The binder covers a patch of strands and adjoining loops on the molybdopterin synthase sulfur carrier subunit from Celerinatantimonas, where phenylalanines lie among charged and polar side chains.

Target sequence: MITIRLFARLREQIGQPLLQWELSEPMTIRALLDALITDDFRWQTLTETEVLCAVNHQQVTFEQVLKSGDEVAFFPPVTGG

Starting design, a 68-residue minibinder: QTVEEVYRRPGMAPIERAVYVAHNSPSEEELLGLLEQLAREASPEERDDAEWLVRWARNYGRRRFRSQ

Folding the sequences together gives this model.
Amino acid sequence: MITIRLFARLREQIGQPLLQWELSEPMTIRALLDALITDDFRWQTLTETEVLCAVNHQQVTFEQVLKSGDEVAFFPPVTGG
Amino acid sequence: QTVEEVYRRPGMAPIERAVYVAHNSPSEEELLGLLEQLAREASPEERDDAEWLVRWARNYGRRRFRSQ
């Protein structure tokens, strides 16, 4: 089980600030996103613009491998100014 | 405009403030000071987000300034 946290327009587009996701085996964030899109096409919006990701408060690439208990967050890179 | 002036713009959400100061603060001291302010000023509804973002931005800043 992992926690998925969303900020800004991503939160609005998906409709939830926080989700739980069953993780049966370790997978990359990229693979997770593919699974989310398969489950609900609204997640495709995360591929349409630049999106940053972090695991347990550390910014990572989409190749980062997730494990049970991790919190992954997605947020846009430019939100002010 | 200074980083603090942008930080104080009305209507900015915690994510907007955190991302901006993480990317644009001129020093780790200023970054940490603004992050403490973000945590202190968060409304009850924003507190969980603000605490998460402060942790993220601290880690980001530590990496950004570490080799300087």
């Amino acid at each position: 089980m992992i926690t998925i946290r969303l900020f800004a327009r991503l939160r609005e587009q998906i409709g939830q600030p926080l989700l739980q996701w069953e993780l049966s085996e370790p997978m990359t964030i990229r693979a997770l996103l593919d699974a989310l899109i398969t489950d609900d096409f609204r997640w495709q919006t995360l591929t349409e613009t630049e999106v940053l990701c972090a695991v347990n408060h550390q910014q990572v690439t989409f190749e980062q491998v997730l494990k049970s208990g991790d919190e992954v967050a997605f947020f846009p890179p430019v939100t002010g100014g | 405009q200074t980083v603090e002036e942008v930080y104080r713009r009305p209507g900015m959400a915690p994510i907007e403030r955190a991302v901006y100061v993480a990317h644009n603060s001129p020093s780790e001291e200023e970054l940490l000071g603004l992050l403490e302010q973000l945590a202190r000023e968060a409304s009850p509804e924003e507190r969980d987000d603000a605490e998460w973002l402060v942790r993220w931005a601290r880690n980001y800043g530590r990496r950004r300034f570490r080799s300087q």

At the outset, binder helix 4 runs across the target from R5, F7 and R11 to the H57–Q59 loop, while helix 2 rests against target F7 and F75. All structures and outcomes here are computed predictions, untested by experiment. Each trial edits the best design so far, called the incumbent.

Y20F, in helix 2, may render the binder less potent at binding the target than the starting design. Neither ring holds a steady target contact, but binder V19 loses target F75, and binder W56 loses its hydrogen bond to target Q59. The cost of removing the hydroxyl therefore seems indirect.

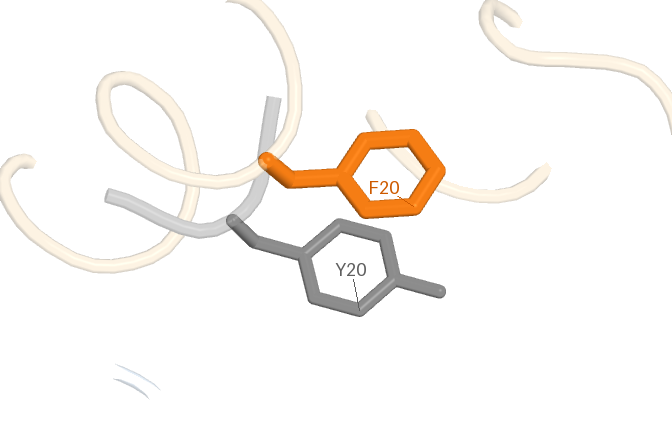
Y20F, with the old side chain gray and the new one orange; target residues, blue in other close-ups, are too distant to be drawn. Dashes in these pictures mark polar contacts in a single prediction; the text counts only contacts that most of the models share.

Following S25A in a loop and L53G in helix 4, predicted binding is enhanced. Position 25 stays clear of the target, and glycine gives up the leucine's contact with target F7. Binder W52 trades target A54 for F75, and binder Y20 reaches target V78, although binder D48 loses its salt bridge to target R5 and W56 its hydrogen bond to target Q59. Removing bulk may let the helices settle differently, but this trial cannot separate the edits. Both are carried forward.

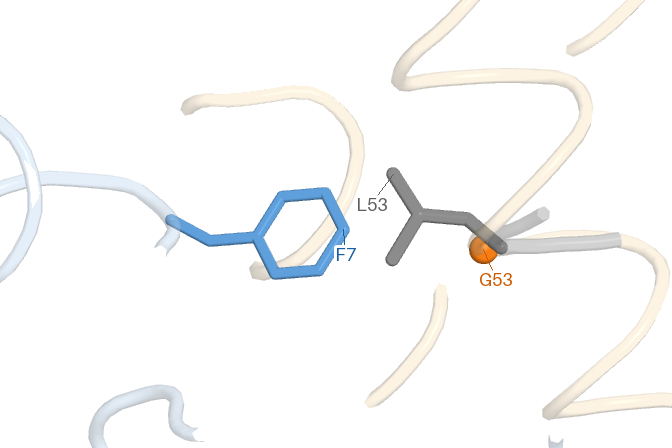
L53G beside target F7.

Next to the incumbent, the variant with R55H and N59Y in helix 4 is predicted to bind far worse. Histidine still leans on target H57 and tyrosine on target Q58, but the asparagine's hydrogen bond to the H57 backbone is gone. That loss is a plausible cause, though either edit could be responsible.

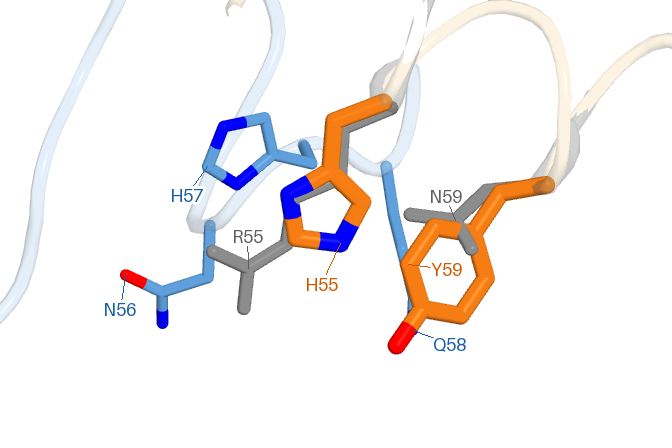
R55H and N59Y near target N56, H57 and Q58.

D49L with N59S, both in helix 4, may leave the binder far less potent than the incumbent. Binder D49 had touched target F7 and formed a salt bridge with target R11, which leucine cannot do, and serine may be too short to reach the target H57 backbone. The variant cannot be placed reliably on the target, so its contacts are unknown.

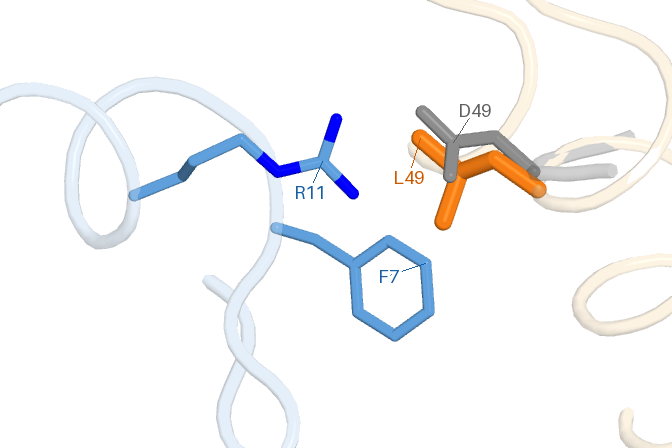
D49L laid onto the earlier design's pose, with target F7 and R11.

Following I15T in helix 2, modelled binding is reduced. Isoleucine spans target F7 and F75, whereas the smaller, more polar threonine reaches only F7. Thinner cover of this hydrophobic patch may be the cost in this background, and the incumbent stands.

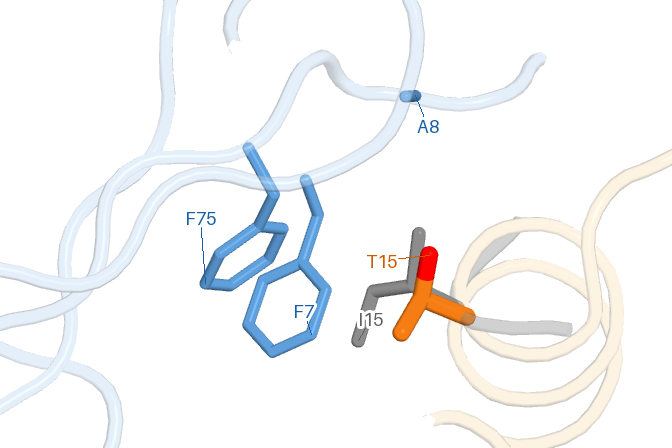
I15T with target F7, A8 and F75.

Compared with the incumbent, the variant with W52F and W56H in helix 4 is expected to bind far worse. No dependable bound arrangement emerges. Binder W52 had lain against target R5, F7, H57, A73 and F75 and hydrogen-bonded to H57 and E71, while binder W56 had covered target H57, Q59 and F75. Shrinking both rings probably strips too much from the centre of the interface.

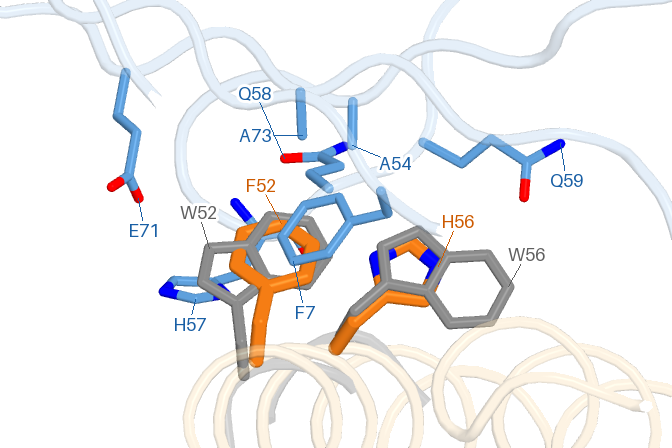
W52F and W56H among target F7, A54, H57, Q59, E71 and A73.

R9T in a loop, together with W56Q, may make the binder far less potent than the incumbent. Binder R9 had only grazed target G80 and G81, whereas W56 had offered a broad ring that glutamine cannot replace. This makes W56Q the likelier cause, but the edits are not separated and the modelled complex is too uncertain to read.

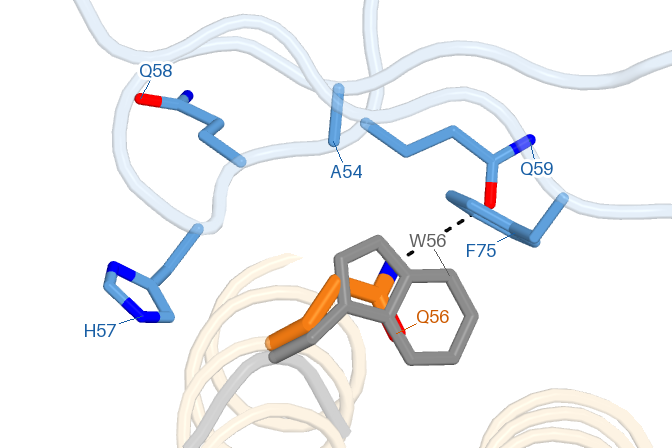
W56Q near target A54, H57, Q58, Q59 and F75.

After I15T and D49Q together, predicted binding is greatly reduced. Threonine again lets go of target F75, and glutamine touches target F7 and R11 without a salt bridge. Binder A13 gains target A8, and binder W52 exchanges target R5 for A54. Since I15T alone costs less, the negative charge at position 49 probably matters.

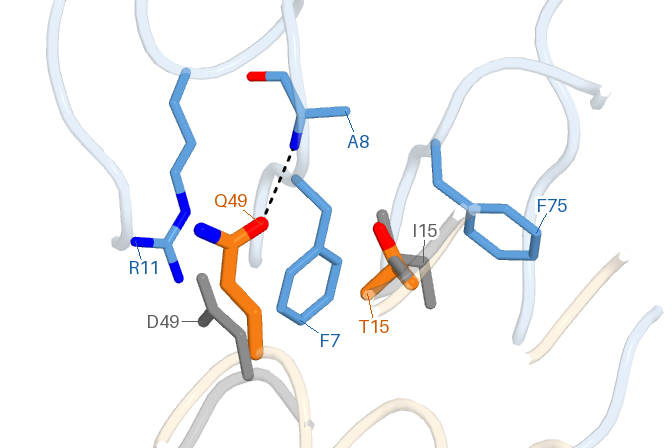
D49Q and I15T with target F7, A8, R11 and F75.

Next to the incumbent, the E16V variant is computed to bind worse. Glutamate at this helix 2 position lies against target V78, which valine only brushes. Reach seems to count for more here than hydrophobicity.

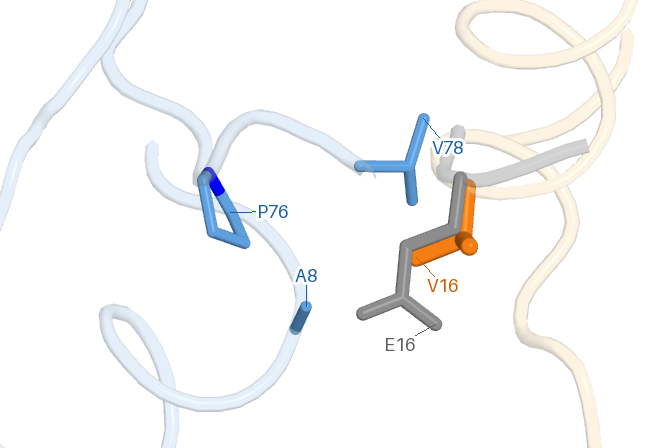
E16V near target A8, P76 and V78.

W56F may render the binder more potent than the incumbent. Phenylalanine keeps target Q59 and F75 and exchanges H57 for A54, suggesting that a compact, nonpolar ring fits better against the strands. Elsewhere, binder R9 hydrogen-bonds to the target T79 backbone, binder H23 hydrogen-bonds to target Q59, and binder M12 replaces V19 against target V78. The edit is kept.

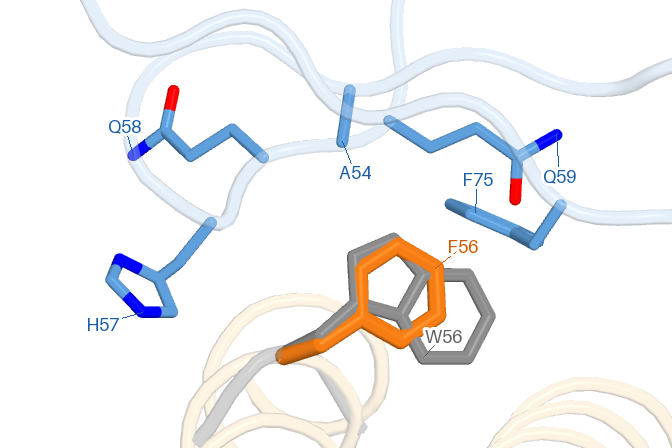
W56F among target A54, H57, Q58, Q59 and F75.

Following Y20F on this new incumbent, predicted binding is essentially unaltered. The ring's contact extends from target V78 to T79 and G80, while binder R9 loses its bond to the T79 backbone. These changes may offset each other, and tyrosine stays.

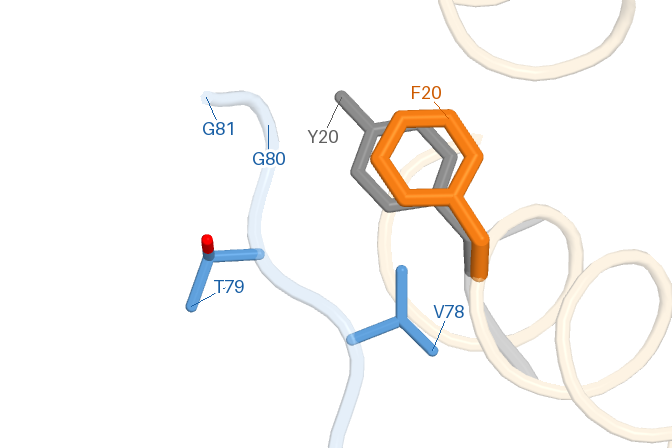
Y20F beside target V78, T79, G80 and G81.

Against the incumbent, which now carries F56, the I15T variant is predicted to bind better. As before, threonine keeps target F7 and loses F75. This time binder V6 gains target G80, Y20 gains target T79 and W52 gains target A54, while M12 leaves target V78. Only W56F distinguishes this from the earlier trial of I15T alone, so F56 may allow a seating that suits the smaller residue. I15T joins the incumbent.

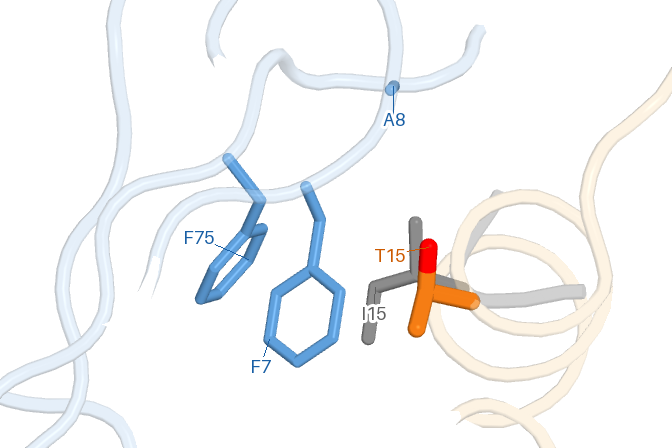
I15T near target F7, A8 and F75.

W52Y with R55H may render the binder far less potent than the incumbent. Tyrosine retains target R5, F7, H57 and A73, but loses A54, F75 and the hydrogen bonds to H57 and E71. Binder H55 adds its own bond to target H57 and binder A13 meets target A8, yet binder V6 and R63 lose their holds on target G80 and the Q59 backbone. The missing indole is a likely cause, although R55H appears in both this setback and an earlier one and is never tested alone.

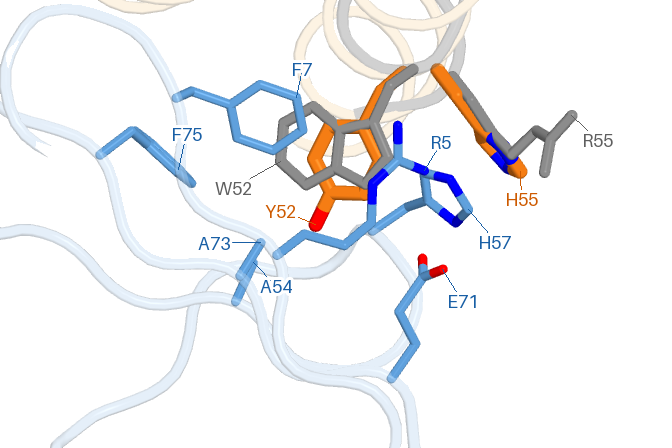
W52Y and R55H with target R5, F7, A54, H57, E71, A73 and F75.

Following H23Y in helix 2, modelled binding is sharply reduced. Tyrosine preserves the hydrogen bond to target Q59 and adds contact with target L52. However, binder V6, Y20 and Y60 part from target G80, T79 and Q59, respectively, so the larger ring may push other parts of the interface apart.

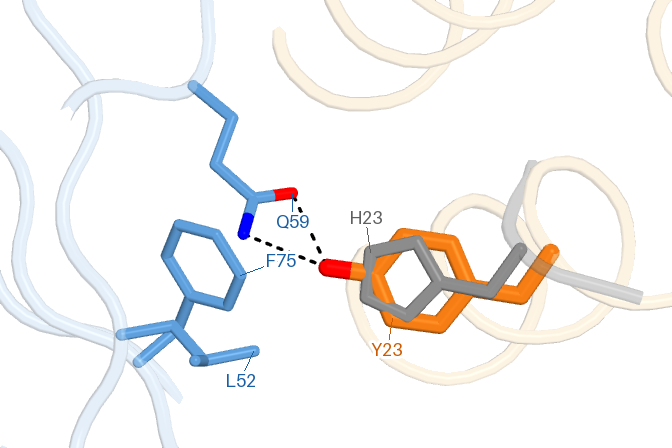
H23Y near target L52, Q59 and F75.

Next to the incumbent, now with T15, the Y20F variant is expected to bind about equally well. Either ring lies along target V78, T79 and G80, and contact with target Q58 passes from binder N59 to R63. The hydroxyl appears dispensable in this background, unlike in the starting design, but the edit is not adopted.

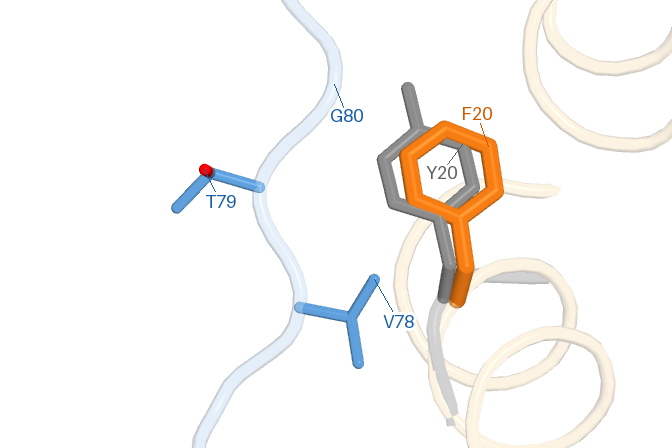
Y20F along target V78, T79 and G80.

A25S, which restores the original loop residue, may leave the binder about as potent as the incumbent. Neither side chain makes lasting contact with the target, and alanine remains. This points to L53G as the source of the earlier joint gain, though the background has since changed.

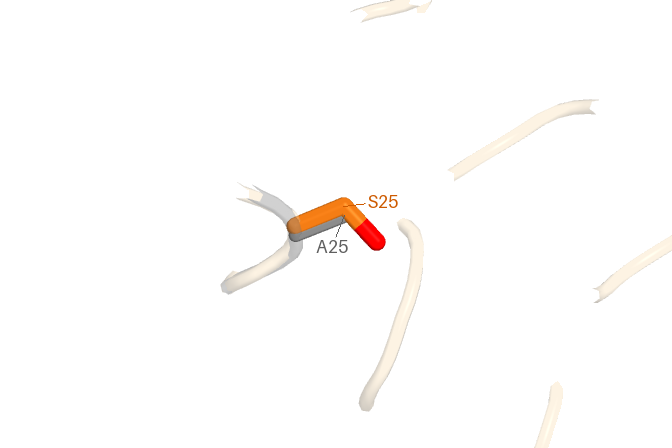
A25S, with no target residue near enough to be drawn.

The best design overall carries I15T, S25A, L53G and W56F, and is predicted to bind far better than the start, with a confidently modelled interface.

Final sequence: QTVEEVYRRPGMAPTERAVYVAHNAPSEEELLGLLEQLAREASPEERDDAEWGVRFARNYGRRRFRSQ

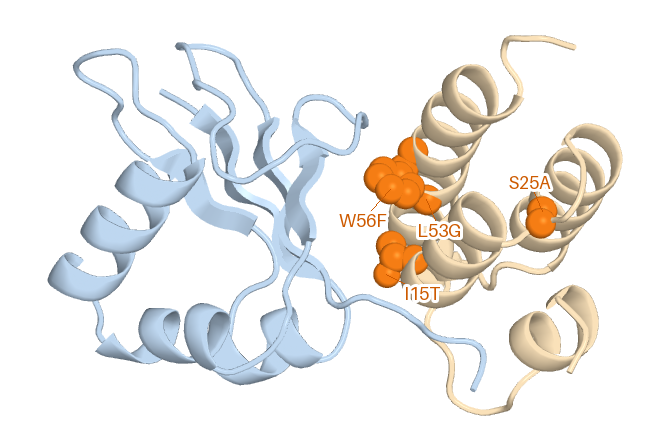
The final complex, with the target pale blue, the binder pale orange and side chains that differ from the start as orange spheres.

The predictions favor an aromatic centre on binder helix 4: tryptophan at 52, spread over the target's strands and hydrogen-bonded to H57 and E71, and phenylalanine at 56 against target A54, Q59 and F75. Nearby, they appear to favor small residues, with glycine at 53 and, once F56 is present, threonine at 15. Polar contacts flank this centre, with aspartate at 49 pairing with target R11, asparagine at 59 bonding to the target H57 backbone, and histidine at 23 and arginine at 63 engaging target Q59. Toward the target's C-terminal tail, they favor glutamate's reach at 16 and accept tyrosine or phenylalanine at 20 in the later designs.

They disfavor removing the charge at 49, valine at 16 and tyrosine at 23. Replacing W52, R55 or N59, or putting a polar residue at 56, also looks risky, though that evidence comes only from paired edits. Side-chain sizes around target F7 and F75 are best chosen together, since the preferred residue at binder position 15 depends on the ring at 56.